Antibody substitutions against an HPr-like protein

The target is a putative catabolite repression HPr-like protein from Kyrpidia spormannii. The site is a mostly helical surface, bordered by loops, where charged and hydrophobic side chains lie together.

Target sequence: MMTVQYLYSETVTVQRALTPEQTLEIVRMATRYDSEIQFRKYFFQGEAPLGGLTREANGKSVLGMLSLNLAKGDRVEIMTYGTDGDVALRTMVDFLQET

The starting binder is an antibody Fv with VH and VL chains: VH: EVQLVQSGAEVKKPGASVKVSCKASGYTSTHDYVYWVRQAPGQGLEWIGEIPLLTGKTNFNEKFKSRATLTVDTSTSTAYLELSSLRSEDTAVYYCARYLAGYYWGQGTLVTVSS VL: DIQMTQSPSSLSASVGDRVTITCKASQNVEIFVAWFQQKPGKAPKGLIYSTSFLQSGVPSRFSGSGSGTDFTLTISSLQPEDFATYYCQQDLYLPSTFGQGTKVEIK

Predicted structure:
């Protein structure tokens, strides 16, 4: 029995518009981790944030992740919860920061 | 295009270990996974496990978890499957595969286990 | 483990025929199904991944469709080089699992 590691999170700026193929790759990678993986996209109008408006998706959900329409410049928070959450977070951040 | 070249055929006795290599050439990515799959004579395909290049976090079919080891040497672009405590039912062709916008397979390595 | 059941187990067809092979998953695998071609004595060759994405270098006569539990590989006009065994695979849940194969033979 191991001590559960808790919430890990990092906010990144998406470096490229993700094709559907690349979004599916995120889901494939996410399904390999026991941790919960959540993506939260923040919305802006011009340079101003839209008062707490967000869209969230389960990183293991095809429809959820496709619905985010991640584009270059989007600010996305990735949150992981579970024993392999730090490795899961590293995987997701590295993929989103690849140009 | 990714090309995967595997080590040559092996003949082993029960109880021994075998280590199969899988060398990649061409394009590779840190997001690649190396899969290992086997096919017993006249039978279908059986997934053994996988190792992602970025993290090295292996996943195994529970059937093999106690006897299989997957490693990657990034300096030589070579992945390895080691299977210990061999039995006659481990006789099969062992394939590596890489996932990079689809599946690309090595040529296979026949491992024969006979007493 | 998720069972992948292919239909038919074998079929006979002529050059030019439209061939359809189905694969049923025992649980919802969303869209994470791939199709492979294997000729005797050779390694499998990837054809389709994520249900409908054609791998690079694969002829456009191959196509895939489906979602959830029901998946189809279609060869729109069978060619002499297409006589082989075809496998489906789900790769959403571990262990990844394969169908038992469909042998396509010349009529």
């Amino acid at each position: 029995m191991m001590t559960v590691q808790y919430l890990y999170s990092e906010t990144v700026t998406v470096q490229r518009a993700l094709t559907p193929e690349q979004t599916l790759e995120i889901v494939r990678m996410a399904t390999r981790y026991d941790s919960e993986i959540q993506f939260r996209k923040y919305f802006f109008q011009g340079e101003a944030p839209l008062g707490g408006l967000t869209r969230e998706a389960n990183g293991k959900s095809v429809l959820g992740m496709l619905s985010l329409n991640l584009a270059k410049g989007d600010r996305v928070e990735i949150m992981t919860y579970g024993t392999d959450g730090d490795v899961a977070l590293r995987t997701m951040v590295d993929f989103l920061q690849e140009t | 295009e990714v090309q995967l070249v595997q080590s040559g055929a092996e003949v082993k006795k029960p109880g021994a270990s075998v280590k199969v290599s899988c060398k990649a050439s061409g394009y590779t990515s840190t997001h690649d996974y190396v899969y290992w799959v086997r096919q017993a004579p006249g039978q279908g395909l059986e997934w053994i496990g996988e190792i992602p290049l970025l993290t090295g976090k292996t996943n195994f079919n529970e059937k093999f978890k106690s006897r299989a080891t997957l490693t990657v040497d990034t300096s030589t672009s070579t992945a390895y499957l080691e299977l210990s405590s061999l039995r006659s039912e481990d006789t099969a062709v062992y394939y590596c595969a890489r996932y990079l916008a689809g599946y690309y397979w090595g040529q296979g390595t026949l491992v024969t286990v006979s007493s | 483990d998720i069972q992948m059941t292919q239909s038919p187990s074998s079929l006979s067809a002529s050059v030019g025929d439209r061939v359809t092979i189905t694969c049923k998953a025992s649980q919802n695998v969303e869209i994470f199904v791939a199709w492979f071609q294997q000729k005797p004595g050779k390694a499998p060759k990837g054809l389709i991944y994520s249900t409908s994405f054609l791998q690079s270098g694969v002829p456009s006569r191959f196509s895939g469709s489906g979602s959830g539990t029901d998946f189809t590989l279609t060869i729109s006009s069978l060619q002499p080089e297409d006589f082989a065994t075809y496998y489906c695979q789900q790769d959403l849940y571990l262990p990844s699992t394969f169908g038992q194969g469909t042998k396509v033979e010349i009529k």

Numbering is sequential along each chain. All structures and binding changes here are computed, not measured in the lab. Each step modifies the current lead, the best design up to that point.

Step 1. Q: Weaker or stronger: the binder with VH tyrosine 103 to tryptophan? A: Neither, by prediction. This CDR-H3 position makes no lasting contact with the target with either ring, so the extra bulk seems to have nothing to engage. The starting design remains the current lead.

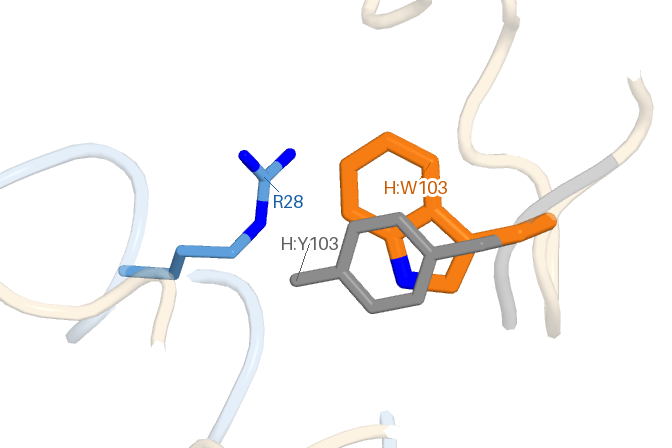
VH tyrosine 103 to tryptophan is shown with target Arg28, with the old side chain gray, the new one orange and the target blue. Each close-up shows one of several predicted models, with close polar atoms joined by dashes; the text follows the consensus of the predictions, so the two can differ.

Step 2. Q: True or false: relative to the current lead, VH threonine 30 to lysine plus VH leucine 100 to tyrosine would favor binding. A: True, as modelled. In CDR-H1, Thr30 grazes target Asp94, while Lys30 grazes both Asp94 and Glu98. Neither residue at CDR-H3 position 100 holds a contact, and VH Leu54 leaves target Asp94. A positive charge may suit this acidic patch, but the contacts do not clearly explain the gain. Both substitutions are kept.

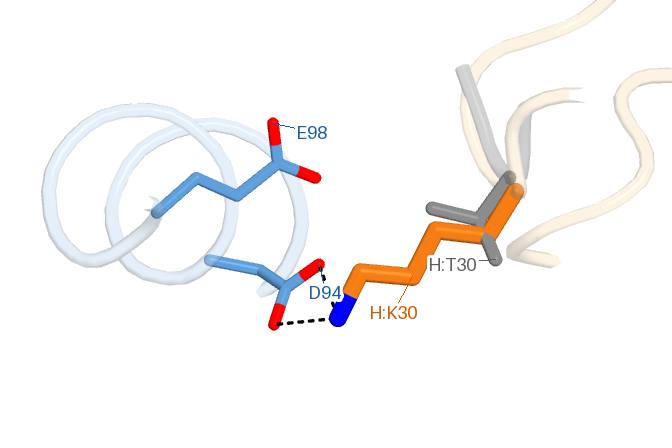
VH threonine 30 to lysine is shown with target Asp94 and Glu98.

Step 3. Q: Following VH tyrosine 33 to lysine and VH tyrosine 100 to phenylalanine, how does the binder compare with the current lead? A: It is predicted to bind far worse, and cannot be placed reliably on the target. In the current lead, VH Tyr33 of CDR-H1 rests against target Arg28 and Arg32, while VH Tyr100 has no stable contact. Lysine would plausibly repel those arginines, though neither substitution is tested alone. Both are dropped.

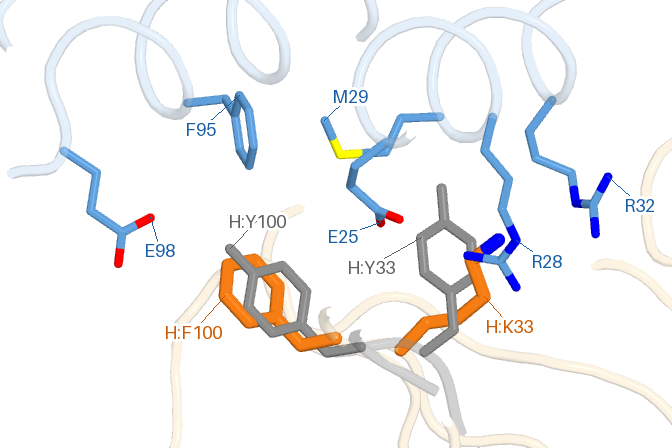
VH tyrosine 33 to lysine and tyrosine 100 to phenylalanine are shown with target Glu25, Arg28, Met29, Arg32, Phe95 and Glu98.

Step 4. Q: Claim: the variant with VH tyrosine 99 to phenylalanine and VL leucine 92 to serine binds about as well as the current lead. True or false? A: True, by prediction. In CDR-H3, Phe99 gives up the hydrogen bond to target Glu25 but still lies against Glu25 and Arg28. In CDR-L3, Leu92 contacts target Thr31 and has a backbone hydrogen bond to Arg32, whereas Ser92 only brushes them. VL Ile31 gains contact with target Val62. The lost interactions appear dispensable or compensated. Neither substitution is kept.

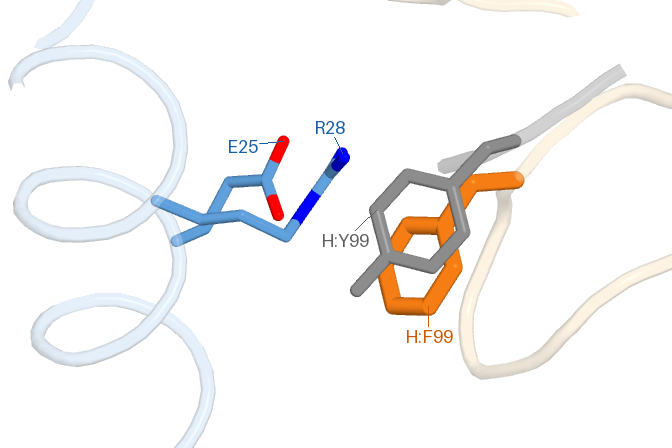
VH tyrosine 99 to phenylalanine is shown with target Glu25 and Arg28.

Step 5. Q: Can you tell me whether binding gets worse or better with VH histidine 31 to phenylalanine? A: Better, the prediction says. His31 in CDR-H1 sits against target Asp94 and Phe95 and hydrogen-bonds to Glu98. Phe31 packs against all of them without that bond, and VL Leu92 loses its backbone bond to target Arg32. A more hydrophobic ring probably suits the surface around target Phe95. The substitution is kept.

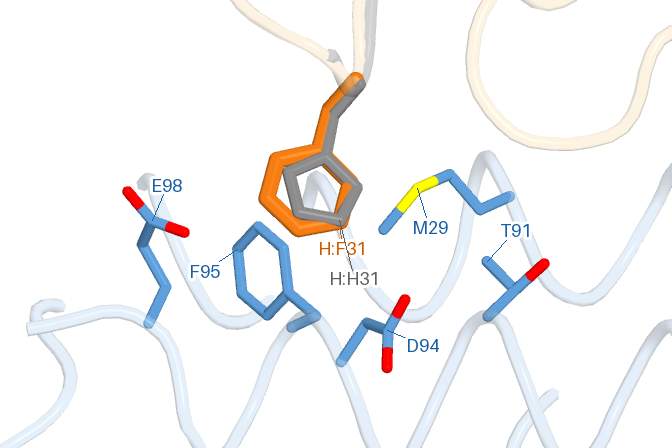
VH histidine 31 to phenylalanine is shown with target Met29, Thr91, Asp94, Phe95 and Glu98.

Step 6. Q: Tell me whether the VH threonine 55 to methionine variant gains or loses affinity. A: It loses a great deal of predicted affinity. Thr55 in CDR-H2 touches target Val87, while Met55 meets Asp94 instead. New contacts form elsewhere, including a salt bridge from VH Lys57 to target Asp34, but VH Tyr33 and Leu54 lose their packing against target Arg32 and Thr91, respectively. The longer side chain may unsettle the loop's fit. It is dropped.

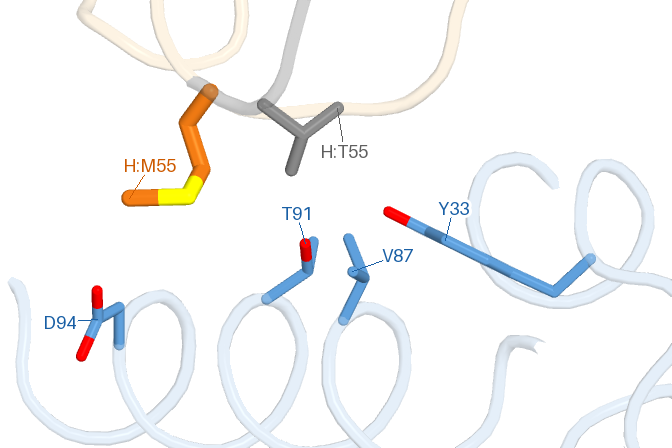
VH threonine 55 to methionine is shown with target Tyr33, Val87, Thr91 and Asp94.

Step 7. Q: Weaker or stronger: the binder with VH alanine 101 to leucine? A: Stronger, as computed. Ala101 in CDR-H3 offers a backbone hydrogen bond to target Glu25, whereas Leu101 reaches Glu21 and Gln22, probably covering more of the helix. Other contacts shift: VH Tyr33 trades target Arg32 for Met29, and VH Lys57 bonds to the backbone of target Arg32. Leucine is carried forward.

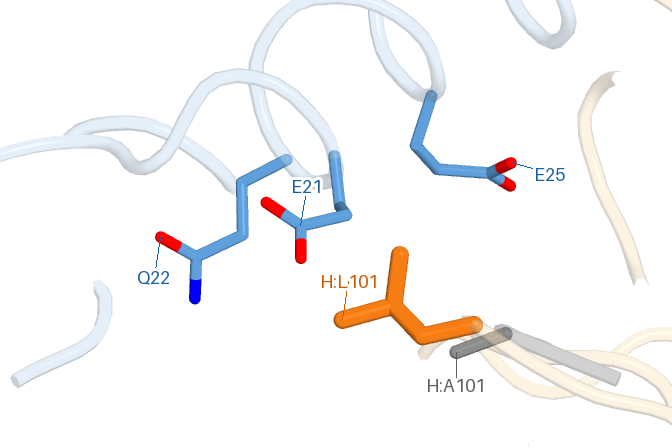
VH alanine 101 to leucine is shown with target Glu21, Gln22 and Glu25.

Step 8. Q: True or false: relative to the current lead, VH lysine 57 to arginine would favor binding. A: False; predicted binding is about the same. Both residues lean on target Tyr33 from CDR-H2. Arginine exchanges lysine's hydrogen bond to the target Arg32 backbone for a salt bridge with Asp84 and contact with Val87, apparently an even trade. Lysine stays.

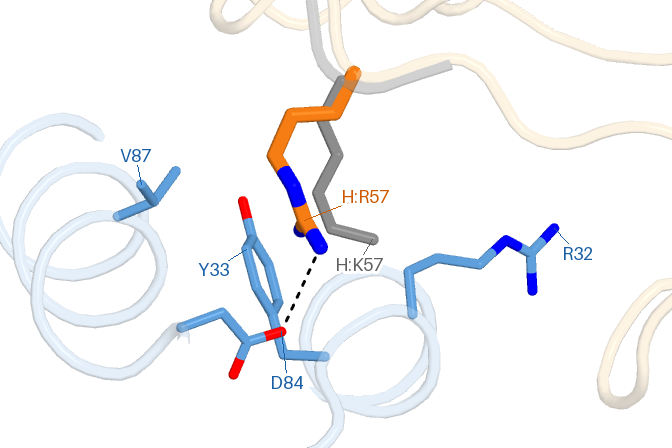
VH lysine 57 to arginine is shown with target Arg32, Tyr33, Asp84 and Val87.

Step 9. Q: Following VH leucine 53 to isoleucine, how does the binder compare with the current lead? A: It is expected to bind comparably. Although this position lies in CDR-H2, neither isomer engages the target consistently, so moving the branch point probably matters little. The current lead is unchanged.

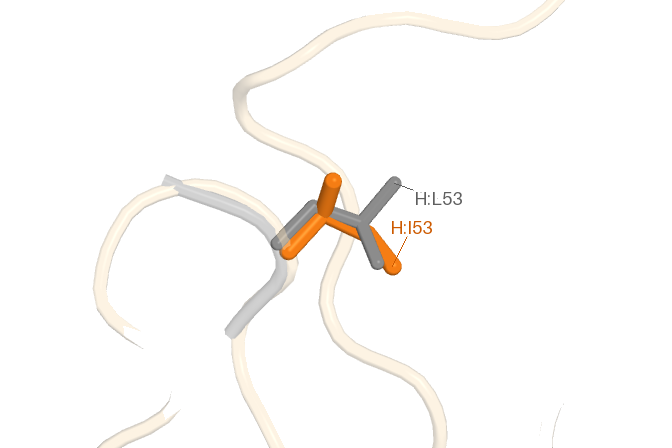
VH leucine 53 to isoleucine is shown, with no target residue near enough to draw.

Step 10. Q: Claim: the VL phenylalanine 53 to tyrosine variant and the current lead bind about equally. True or false? A: True, as modelled. Phe53 in CDR-L2 covers target Glu21 and Leu24, while Tyr53 retains only Glu21. VH Leu101 also slips off target Gln22, and VL Tyr49 off Glu21, which suggests that this region tolerates some loosening. Phenylalanine stays.

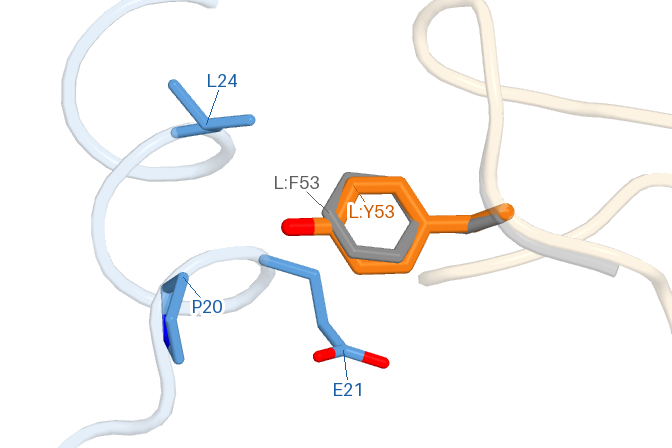
VL phenylalanine 53 to tyrosine is shown with target Pro20, Glu21 and Leu24.

Step 11. Q: Can you tell me whether binding gets worse or better with VH leucine 101 to arginine and VL leucine 94 to aspartate? A: Far worse, by prediction. Arg101 replaces leucine's packing against target Glu21 and Gln22 with a salt bridge to Glu21. In CDR-L3, Leu94 lies against target Arg32, which Asp94 scarcely reaches. VH Tyr100 also loses the contacts it has by now with target Glu25 and Phe95. Complementary charges seem a poor exchange for this packing, though the cost cannot be assigned to either substitution. Both are dropped.

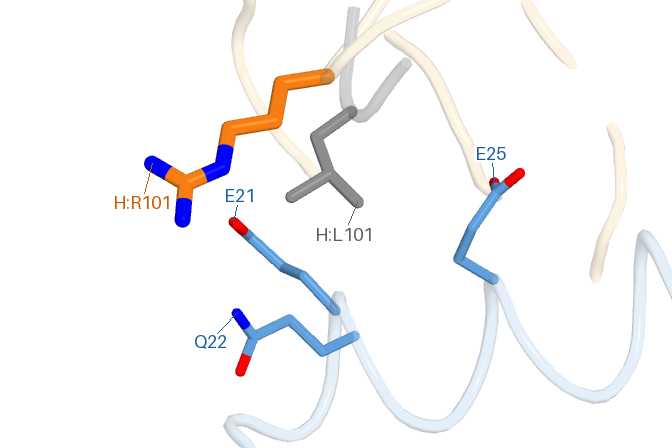
VH leucine 101 to arginine is shown with target Glu21, Gln22 and Glu25.

Step 12. Q: Tell me whether the variant with VH lysine 57 to arginine and VL threonine 51 to alanine gains or loses affinity. A: Neither; computed affinity is essentially unchanged. Arg57 again keeps target Tyr33 and swaps the bond to the Arg32 backbone for a salt bridge with Asp84. Position 51 in CDR-L2 has no persistent contact before or after. Neither substitution is kept.

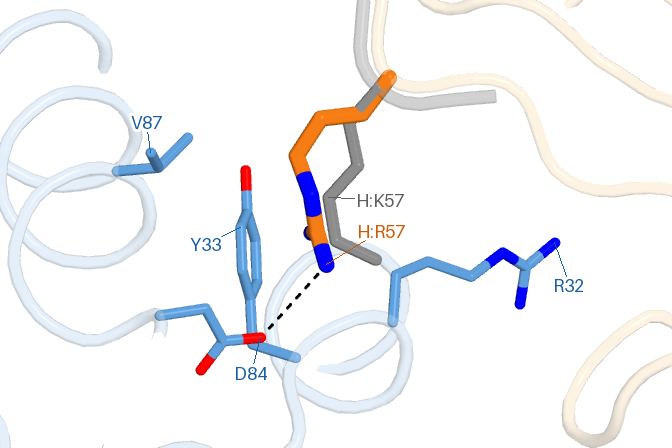
VH lysine 57 to arginine is shown with target Arg32, Tyr33, Asp84 and Val87.

Step 13. Q: Weaker or stronger: the binder with VH leucine 101 to valine and VL leucine 94 to serine? A: Much weaker, as predicted. The shorter Val101 touches target Glu25 instead of Glu21 and Gln22, and Ser94 loses leucine's contact with target Arg32. VH Tyr99 regains its hydrogen bond to target Glu25, but VL Phe32 leaves Leu24. As in step 11, the reach of one or both leucines seems to matter. Both leucines stay.

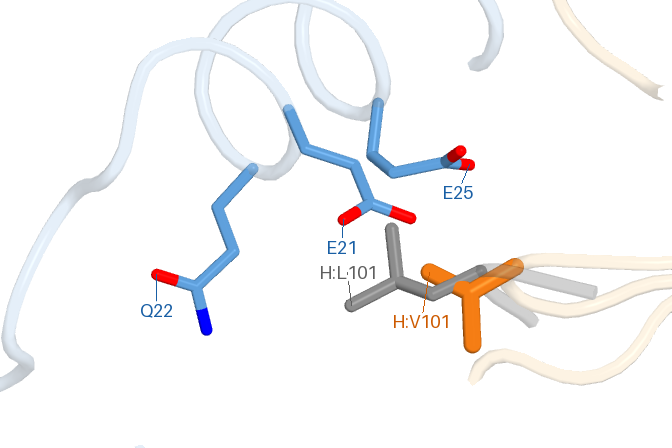
VH leucine 101 to valine is shown with target Glu21, Gln22 and Glu25.

Step 14. Q: True or false: relative to the current lead, changing VH aspartate 32 to serine, proline 52 to phenylalanine and lysine 57 to arginine would favor binding. A: True, by prediction. Pro52 in CDR-H2 has no stable contact, but Phe52 settles against target Met29 and Thr91. Arg57 again trades the target Arg32 backbone for Asp84, and CDR-H1 position 32 holds no contact either way. Since arginine alone is neutral in step 8, the new hydrophobic packing is a plausible cause, though it is not isolated. All three are kept.

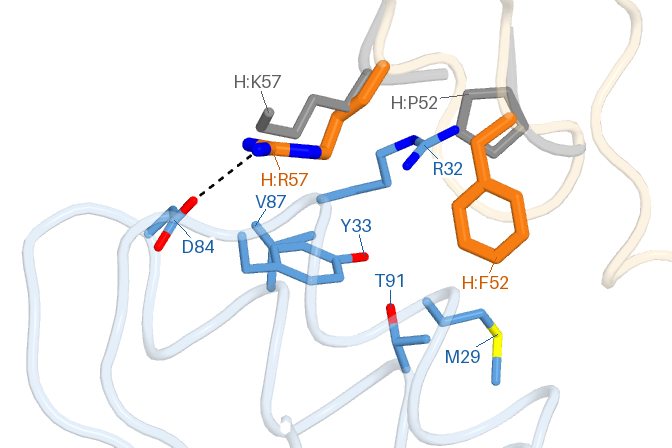
VH lysine 57 to arginine and proline 52 to phenylalanine are shown with target Met29, Arg32, Tyr33, Asp84, Val87 and Thr91.

Step 15. Q: Following VH phenylalanine 31 to tyrosine and VH tyrosine 99 to arginine, how does the binder compare with the current lead? A: Its modelled binding is comparable. Tyr31 adds hydrogen bonds to target Asp94 and Glu98 but loses phenylalanine's contact with Met29. Arg99 forms a salt bridge with target Glu25 in place of a hydrogen bond, yet brings its positive charge close to target Arg28. Gains and costs may cancel. Neither substitution is kept.

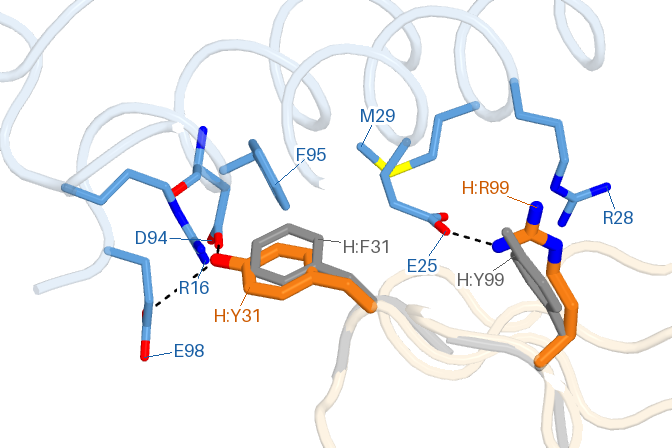
VH phenylalanine 31 to tyrosine and tyrosine 99 to arginine are shown with target residues including Glu25, Arg28, Met29, Asp94 and Glu98.

Step 16. Q: Claim: the VH phenylalanine 52 to tryptophan variant and the current lead bind about equally. True or false? A: False; the variant is predicted to bind worse. Trp52 keeps target Met29 and Thr91 and adds target Tyr33. However, VH Glu50 and Thr55 lose their packing against target Arg32 and Val87, respectively, and the backbone bond of VL Asp91 moves from target Arg32 to Arg28. The larger ring may crowd its neighbors. Phenylalanine stays.

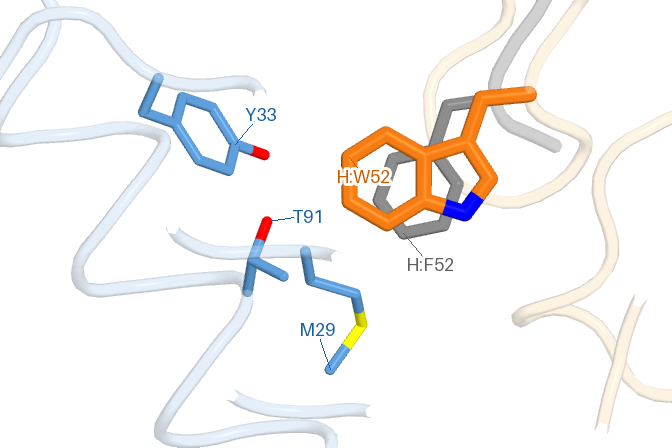
VH phenylalanine 52 to tryptophan is shown with target Met29, Tyr33 and Thr91.

Step 17. Q: Can you tell me whether binding gets worse or better with VH glutamate 50 to glutamine, VH tyrosine 100 to asparagine and VL glutamate 30 to phenylalanine? A: Far worse, as computed. Neutral Gln50 in CDR-H2 forfeits the salt bridge to target Arg32, and Asn100 loses tyrosine's packing against target Glu25 and Phe95. In CDR-L1, Phe30 rests on target Val62, which Glu30 only skims. Losing the charge, the Tyr100 ring or both probably outweighs that contact. All three are dropped.

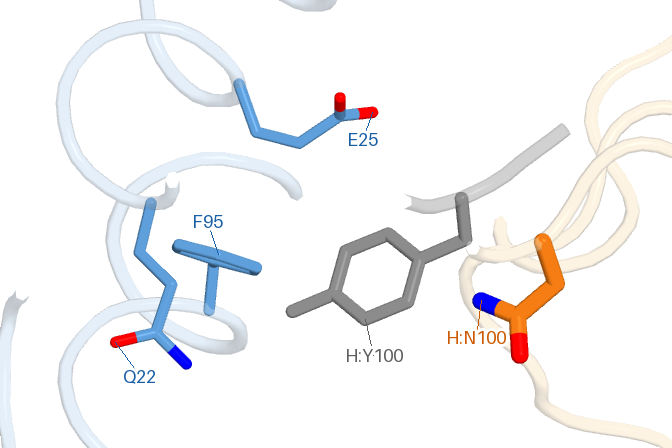
VH tyrosine 100 to asparagine is shown with target Gln22, Glu25 and Phe95.

The best design is the one from step 14, predicted to bind far better than the start. It carries VH Lys30, Phe31, Ser32, Phe52, Arg57, Tyr100 and Leu101, with VL unchanged.

Final sequence: VH: EVQLVQSGAEVKKPGASVKVSCKASGYTSKFSYVYWVRQAPGQGLEWIGEIFLLTGRTNFNEKFKSRATLTVDTSTSTAYLELSSLRSEDTAVYYCARYYLGYYWGQGTLVTVSS VL: DIQMTQSPSSLSASVGDRVTITCKASQNVEIFVAWFQQKPGKAPKGLIYSTSFLQSGVPSRFSGSGSGTDFTLTISSLQPEDFATYYCQQDLYLPSTFGQGTKVEIK

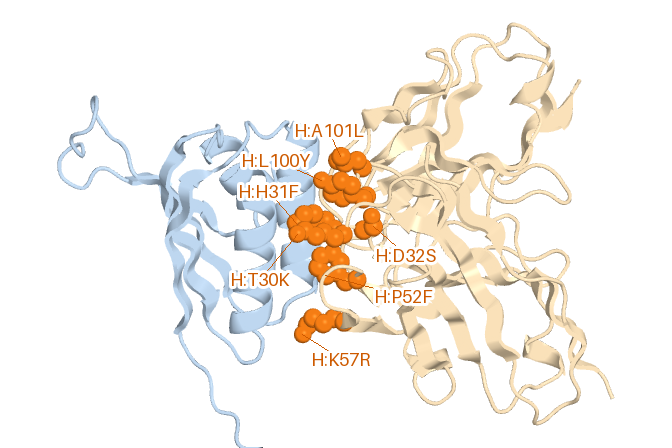
The final complex is shown with the target pale blue, the binder pale orange and the side chains that differ from the start as orange spheres.

The predictions favor a binder that surrounds target Arg28 and Arg32 with acidic groups, at VH Glu50 and VL Asp91, and with aromatic or aliphatic side chains, at VH Tyr33 and Tyr35 and VL Phe32 and Leu94. For the patch formed by target Met29, Thr91 and Phe95, they favor rings: phenylalanine at VH 31 and 52, and tyrosine at VH 100. They also favor leucine at VH 101, along target Glu21 and Gln22, and a compact threonine at VH 55, beside target Val87. Of these, VH Phe31, Phe52, Thr55 and Leu101 have support from single substitutions; the others rest on combined changes or modelled contacts alone.

The predictions disfavor extra bulk in CDR-H2, whether methionine at VH 55 or tryptophan at VH 52. They also disfavor combinations that put lysine at VH 33, remove both the VH 50 charge and the VH 100 ring, or replace the leucines at VH 101 and VL 94. Added salt bridges and hydrogen bonds bring no reliable predicted gain, so well-fitted packing is best not traded for them.